# Mutating a minibinder against coenzyme Q biosynthesis protein 4 homolog

The target is coenzyme Q biosynthesis protein 4 homolog from Pentapetalae, possibly a single domain of it: MDTDELAYVTMRAREVHDFWHTLFDLPTNLIGETALKVIEFEQMGLPICLLSVVGGTARFSEKQRKMFYRHYFLWAIRAGMQCIDLMCVYYEQHFHEDLEDVRRKLQIVPSPIVP

The starting design is a 92-residue minibinder: MKRRRTFFEAILDYLKDKFEEVIGEAGSREEKRAIERRFLRDLASLFRLAKNLSPSEERRFGYVAIFFAEASSDDPEAYEEYKRMFRWRLPQ

A model of the two together, with the target as the first chain:
Amino acid sequence: MDTDELAYVTMRAREVHDFWHTLFDLPTNLIGETALKVIEFEQMGLPICLLSVVGGTARFSEKQRKMFYRHYFLWAIRAGMQCIDLMCVYYEQHFHEDLEDVRRKLQIVPSPIVP
Amino acid sequence: MKRRRTFFEAILDYLKDKFEEVIGEAGSREEKRAIERRFLRDLASLFRLAKNLSPSEERRFGYVAIFFAEASSDDPEAYEEYKRMFRWRLPQ
């Protein structure tokens, strides 16, 4: 893989990551990033995703750990199992669609509202 | 409060929120400049993928672009890079 191809793949991976954050309504903080990695693991089964979950949970404060396991962990597992194969989506074709319609088409269960 | 949005508009809202979180935690001027350049590049890539923006999408894009440009105003290189990336897409 030459340098131009690597740059493209890296940039696309970041864009898709941002698209998933948007679709699942997940913040960019440690909890949101870790919850997204759970979804990624459910979708792809890659060991590096699991390592990212372990790494994220290891950095949680006690408050973050309680928040994550009470509200996000089981949701993320279910959400990852319920959505379609997100690796096969042409996201650009959905840009101009209503967000809720896109979520419905892709079977996205957005993150829970936490009190 | 979430109002009705296209996916494109929601991505823009996410990028603005992400920028605010990341830039607020930067410890140095050099870190802030790197963050601003990254987000301007991300915004440019998003607009390259978009083809036919609606008036609502164009307005929201302009708002986010101006927000990034104003946040970068004390870094003239970042501001000029932004202007080059979005010249053909910005409102007249």
């Amino acid at each position: 893989m030459d340098t131009d191809e690597l740059a493209y793949v890296t940039m696309r991976a970041r864009e898709v990551h941002d698209f998933w954050h948007t679709l699942f309504d997940l913040p960019t903080n440690l909890i949101g990033e870790t919850a997204l990695k759970v979804i990624e693991f459910e979708q792809m089964g890659l060991p590096i995703c699991l390592l990212s979950v372990v790494g994220g949970t290891a950095r949680f404060s006690e408050k973050q750990r309680k928040m994550f396991y009470r509200h996000y962990f089981l949701w993320a597992i279910r959400a990852g199992m319920q959505c379609i194969d997100l690796m096969c989506v042409y996201y650009e074709q959905h840009f101009h669609e209503d967000l809720e319609d896109v979520r419905r088409k892709l079977q996205i269960v957005p993150s829970p509202i936490v009190p | 409060m979430k109002r009705r949005r296209t996916f494109f508009e929601a991505i823009l809202d996410y990028l603005k929120d992400k920028f605010e979180e990341v830039i607020g935690e930067a410890g140095s001027r050099e870190e802030k400049r790197a963050i601003e350049r990254r987000f301007l590049r991300d915004l440019a890539s998003l607009f390259r993928l978009a083809k036919n923006l609606s008036p609502s999408e164009e307005r929201r894009f302009g708002y986010v672009a101006i927000f990034f440009a104003e946040a970068s105003s004390d870094d003239p290189e970042a501001y000029e890079e932004y202007k080059r990336m979005f010249r053909w897409r910005l409102p007249q």

All structures and outcomes here are predictions, with no measured affinities behind them.

The target site combines a hydrophobic patch (Phe19, Leu23, Tyr91, Phe95) with a polar flank (Arg12, Arg14, Glu15, Asp18) and a loop from His96 to Asp98. The binder covers it mainly with its N-terminal loop and first two helices.

## Variant 1: K2P, F8M, I11Y

With K2P, F8M and I11Y, computed binding goes down. In helix 1, binder Ile11 packs against target Phe19, Thr22 and Phe95; tyrosine keeps only Phe19 and adds Asp18, perhaps fitting the hydrophobic patch less well. Binder Met8 retains the contacts with target Phe95, and position 2 has no steady contact either way.

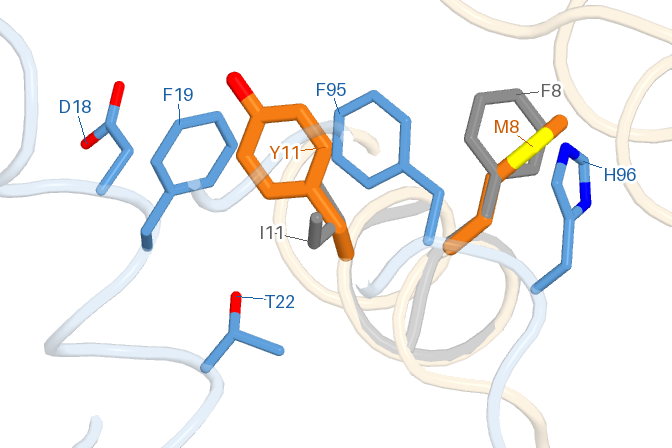
I11Y and F8M near target Asp18, Phe19, Thr22 and Phe95, with old side chains gray, new ones orange and target residues blue. In every panel, a dashed line is a polar contact in that particular model; the text goes by what most predictions agree on, which may be fewer bonds.

## Variant 2: R4H, A50L, E57R

R4H, A50L and E57R score far below the starting design. No reliable pose emerges, so only the old contacts offer clues. Binder Arg4 forms a salt bridge with target Asp98, Ala50 sits against target Phe95, and Glu57 hydrogen-bonds to target His96. Lost polar partners or crowding by leucine could be responsible.

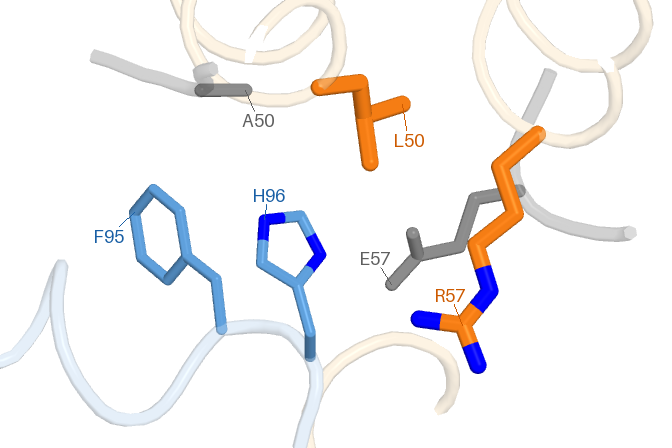
E57R and A50L, laid onto the earlier pose beside target Phe95 and His96.

## Variant 3: D17E, R41M

D17E and R41M leave computed binding about level. Binder position 17 has no steady contact before or after, and Met41 in helix 2 only grazes target Met11. Both appear peripheral.

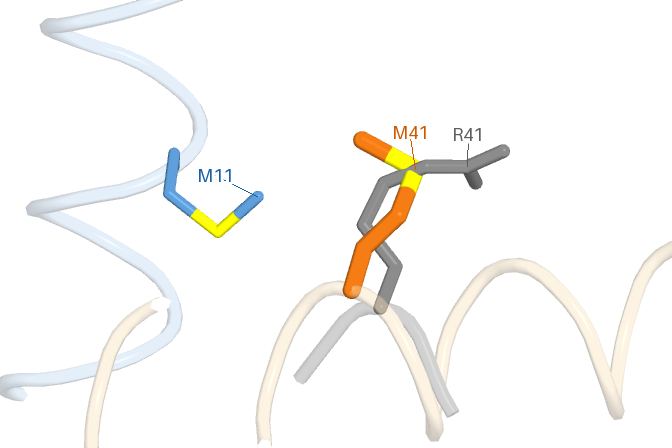
R41M beside target Met11.

## Variant 4: F8H, E21H

The F8H, E21H variant is far inferior by the score. Binder His21 loses the hydrogen bond that glutamate makes to target Thr28. His8 keeps both the backbone bond and the packing with target Phe95, though its more polar ring may suit that neighbor poorly. The contacts alone hardly explain so large a drop.

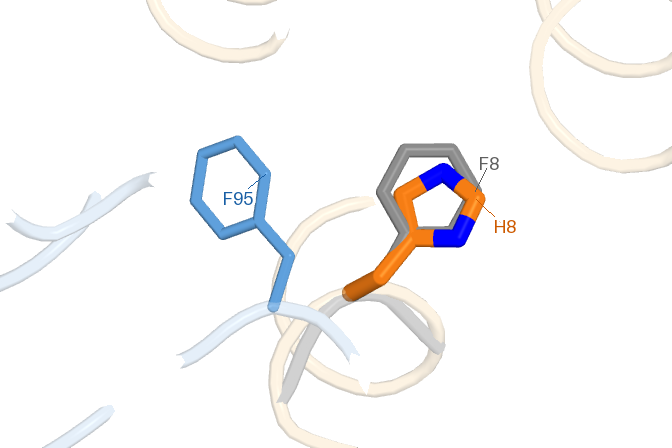
F8H beside target Phe95.

## Variant 5: K2Y, E57D

After K2Y and E57D, computed binding goes down sharply. Binder position 2 still makes no steady contact. In helix 3, Glu57 packs against and hydrogen-bonds to target His96, whereas Asp57 only brushes it and Phe95. Aspartate has the same charge but is one methylene shorter, suggesting that reach matters.

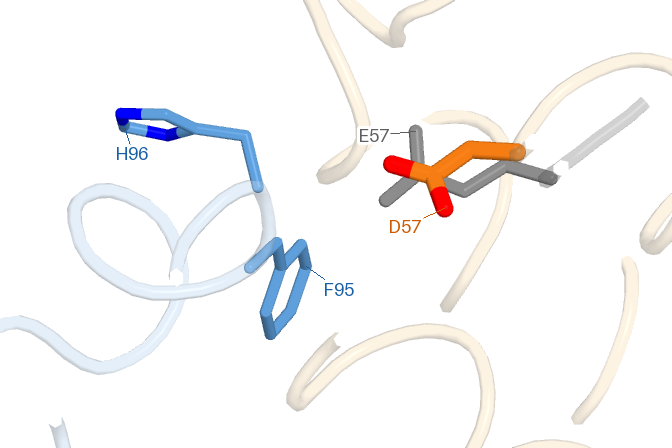
E57D near target Phe95 and His96.

## Variant 6: F8H, D42Q, L49Y

Together, F8H, D42Q and L49Y score far below the best design so far. In helix 2, neutral Gln42 trades a salt bridge with target Arg14 for a hydrogen bond to target Asp18. Binder Tyr49 keeps leucine's contact with target Glu92 but loses Phe95. His8 again preserves its contacts, yet its presence in two steep drops makes it suspect.

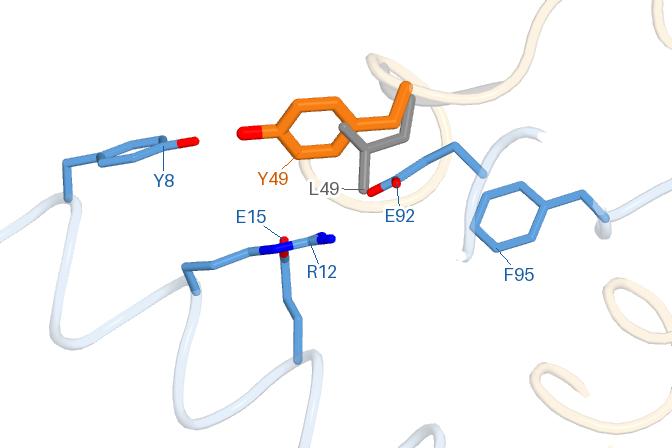
L49Y among target Arg12, Glu15, Glu92 and Phe95.

## Variant 7: R5K, A78I

R5K with A78I scores above the starting design and becomes the best design so far. Binder Lys5, in the N-terminal loop, makes the same backbone hydrogen bond to target Leu99 as arginine, and position 78 in helix 4 has no steady target contact. The contacts do not explain the gain. Both mutations are carried forward.

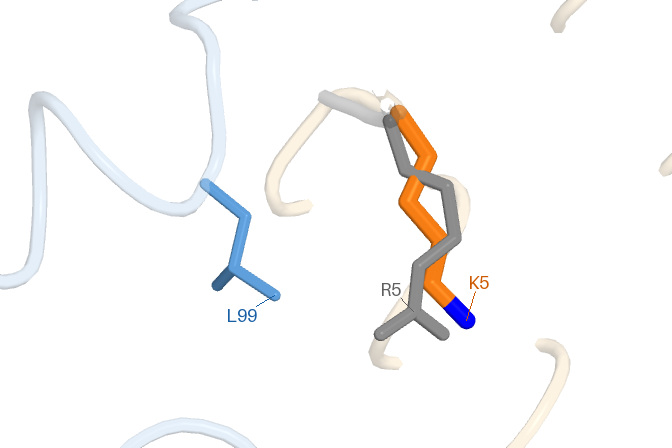
R5K beside target Leu99.

## Variant 8: K5E, I11F, L46M

K5E, I11F and L46M are inferior by the score to variant 7. Binder Phe11, like tyrosine earlier, picks up target Asp18 and loses Phe95, suggesting that a ring fits less well than isoleucine. Binder Glu5 keeps its backbone bond to target Leu99, and Met46 still packs on target Phe95. Binder Ser45 also loses its hydrogen bond to target Glu15.

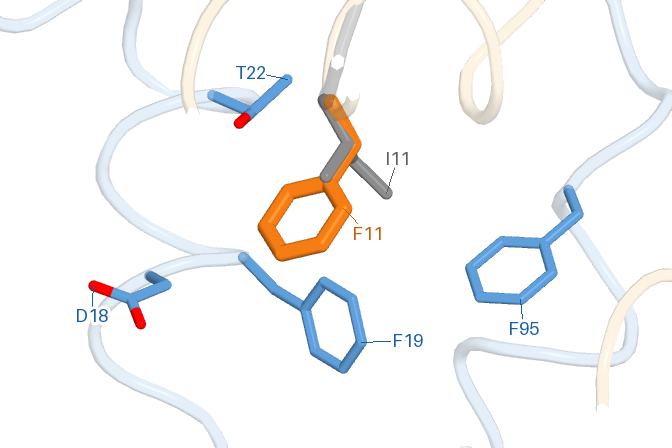
I11F among target Asp18, Phe19, Thr22 and Phe95.

## Variant 9: A10D, R38L, D42E

Computed binding with A10D, R38L and D42E goes down. Binder Leu38 removes a positive charge near target Arg14, and Glu42 keeps the salt bridge to that arginine while adding packing. However, binder Asp10 puts a charge against hydrophobic target Leu99, and binder Leu46 and Leu49 lose target Phe95. These costs may outweigh the gains.

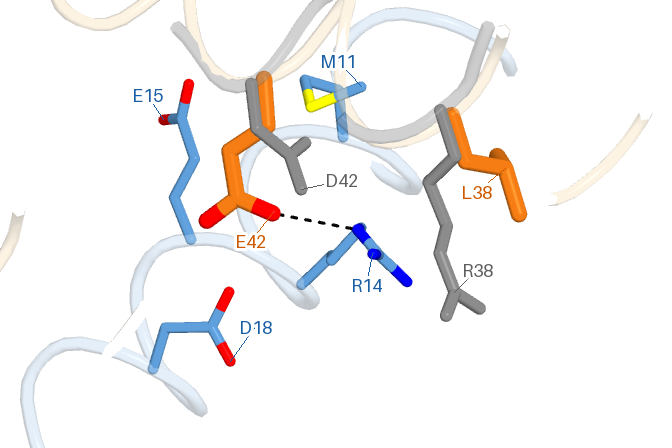
D42E and R38L near target Met11, Arg14, Glu15 and Asp18.

## Variant 10: T6K, F7W, L49I

T6K, F7W and L49I score far below the best design so far. The variant cannot be placed with confidence. Beforehand, binder Phe7 nestles among target Phe19, Thr22, Leu23, Tyr91, His94 and Phe95, a pocket that tryptophan may overfill. Binder Thr6, against target His96 and Glu97, and Leu49, against target Glu92 and Phe95, also change, so the cause is unresolved.

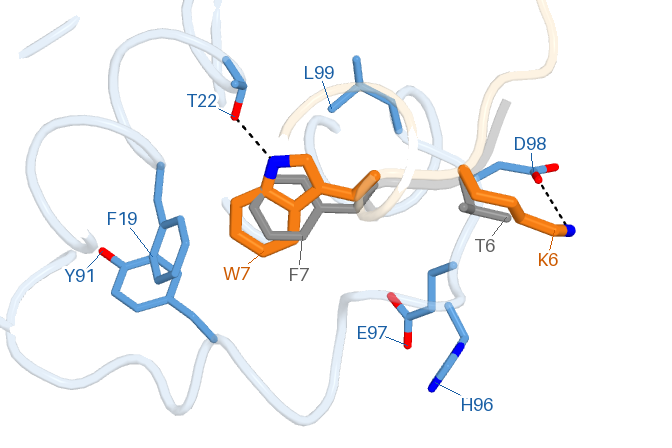
F7W and T6K with target Phe19, Thr22, Tyr91 and His96 through Leu99.

## Variant 11: L15N, L46K

Under L15N and L46K, computed binding goes down steeply. Binder position 15 only skims target Asp18 in either form. Binder Lys46 gives up leucine's packing on target Phe95, and the salt bridge from binder Asp42 to target Arg14 disappears. A charged side chain is probably a poor partner for this hydrophobic patch.

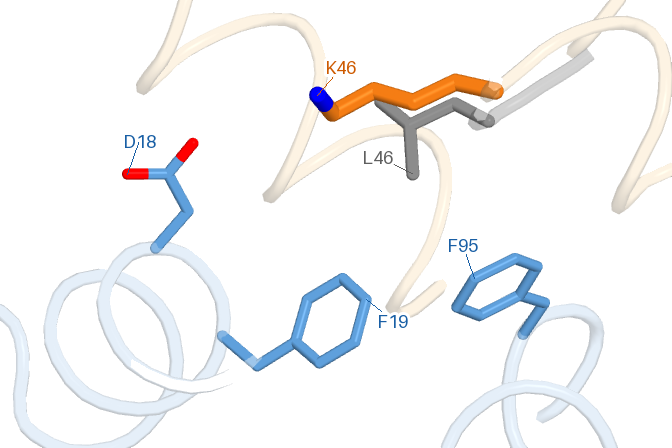
L46K near target Asp18, Phe19 and Phe95.

## Variant 12: F7I, F8I, L49Y

The combination F7I, F8I and L49Y is inferior by the score. Binder Ile7 keeps its backbone bonds and reaches target Leu99 and Val102, but loses Thr22, Leu23 and Tyr91, plausibly underfilling the pocket. Binder Ile8 and Tyr49 both contact target Phe95, while binder Lys18 switches its salt bridge from target Asp18 to Glu33.

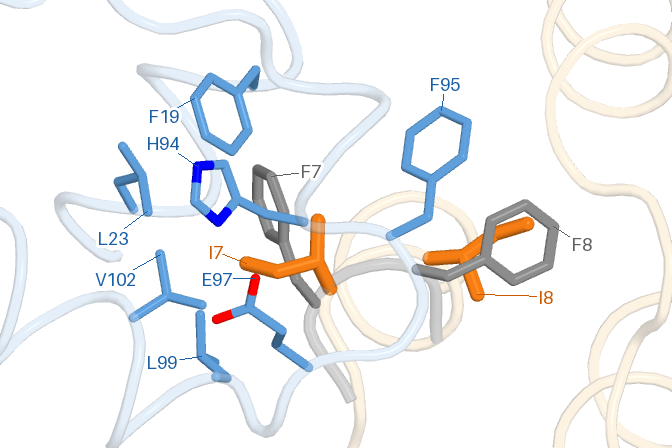
F7I and F8I with target Phe19, Leu23, His94, Phe95, Leu99 and Val102.

## Variant 13: Y14H, L49Q, N52G

With Y14H, L49Q and N52G, computed binding goes up, and all three are carried forward in the new best design so far. Binder His14 loses tyrosine's contact with target Thr28 but hydrogen-bonds to target Asp18. Binder Gln49 still packs on target Phe95, and its amide, both donor and acceptor, bonds to target Arg12 and Glu15. Flexible Gly52 adds a backbone bond to target His96. Better polar pairing is a likely reason, though no mutation is isolated.

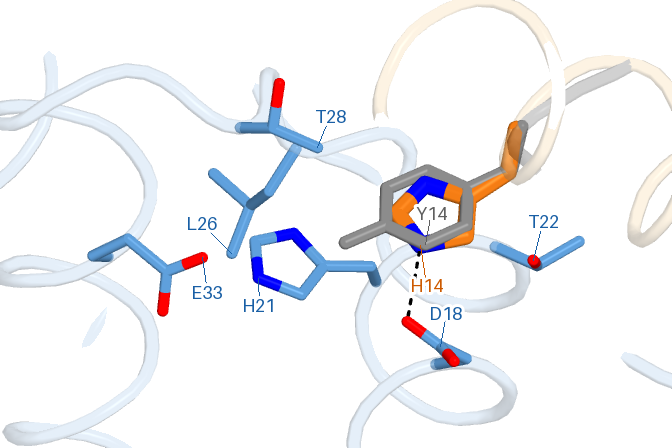
Y14H near target Asp18, His21, Thr22 and Thr28.

## Variant 14: F7L, A10G, A50G

F7L, A10G and A50G score below variant 13. Binder Leu7 loses target Phe19, Thr22 and Tyr91 while gaining Val102, again suggesting an underfilled pocket. Binder Gly10 no longer packs on target Leu99, and Gly50 loses a backbone bond to target His96. Glycine may also loosen both helices.

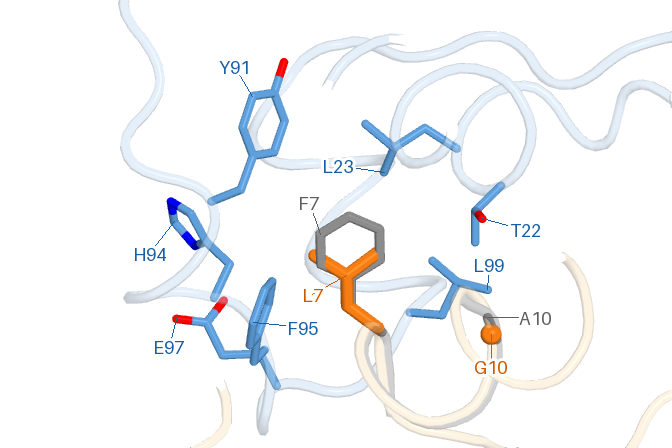
F7L and A10G with target Thr22, Leu23, Tyr91, Phe95 and Leu99.

## Variant 15: F8Y, D17E, R41M

F8Y, D17E and R41M score about the same as the best design so far. Binder Tyr8 keeps a six-membered aromatic ring against target Phe95, along with the backbone bond. The other two mutations make no steady contacts and, as in variant 3, appear tolerated.

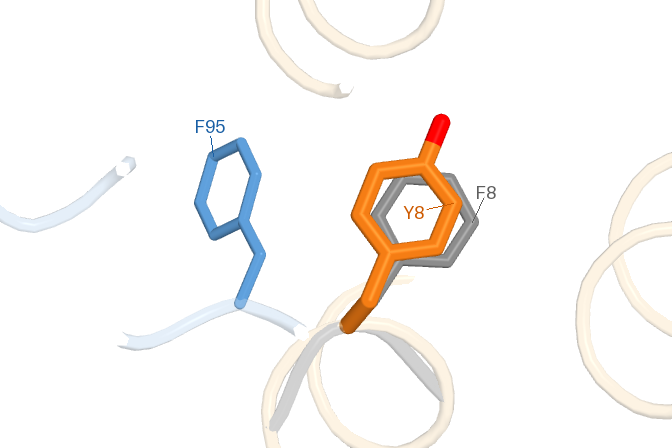
F8Y beside target Phe95.

## Variant 16: K5S, K18S, L46M

After K5S, K18S and L46M, computed binding is essentially unchanged. Binder Ser5 keeps the backbone bond to target Leu99, and Met46 packs on target Phe19 as well as Phe95. Binder Ser18 loses the salt bridge to target Asp18, which is either dispensable or offset by the other mutations.

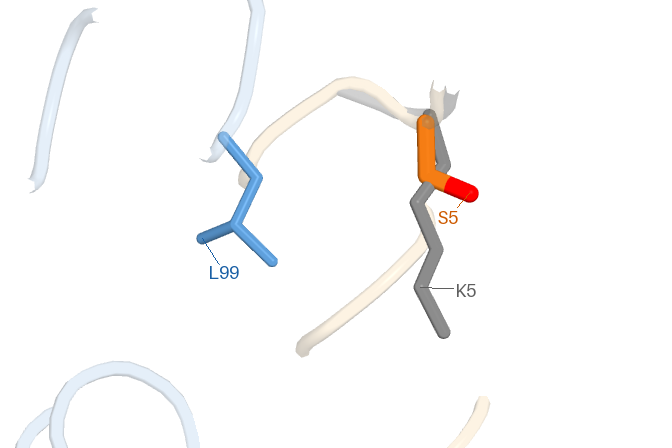
K5S beside target Leu99.

## The resulting design

Variant 13 is the best overall, carrying R5K, Y14H, L49Q, N52G and A78I. It scores above the start, and its interface is predicted with confidence.

Its sequence is: MKRRKTFFEAILDHLKDKFEEVIGEAGSREEKRAIERRFLRDLASLFRQAKGLSPSEERRFGYVAIFFAEASSDDPEIYEEYKRMFRWRLPQ

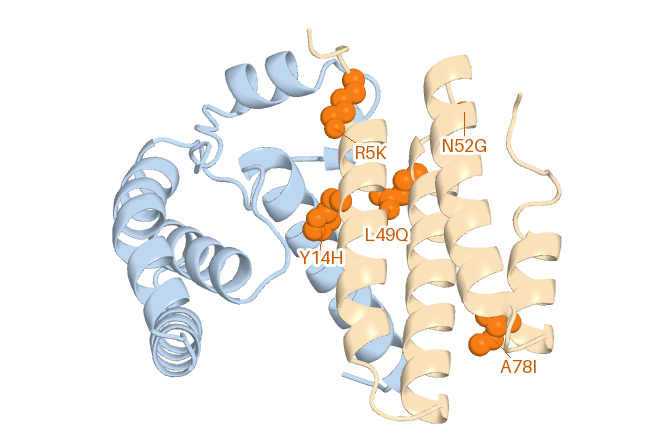
The whole final complex, with the target pale blue, the binder pale orange and side chains that differ from the start as orange spheres.

## What the predictions favor

The predictions favor a hydrophobic center built around target Phe19 and Phe95. On the binder, that means phenylalanine in the pocket at position 7, phenylalanine or tyrosine at 8, isoleucine at 11, and leucine or methionine at 46, with alanine at 10 against target Leu99. Backbone bonds from binder positions 5, 7 and 8 hold target Phe95, Glu97 and Leu99.

At the rim, they favor polar partners: binder His14 for target Asp18, Gln49 for target Arg12 and Glu15, Asp42 for target Arg14, and Gly52 and Glu57 for target His96. Binder positions 17 and 41 appear permissive.

Because mutations come in groups, the warnings are inferences. The predictions argue against resizing binder Phe7, histidine at 8, aromatic rings at 11, a charge at 10 or 46, and shortening Glu57 or reversing its charge.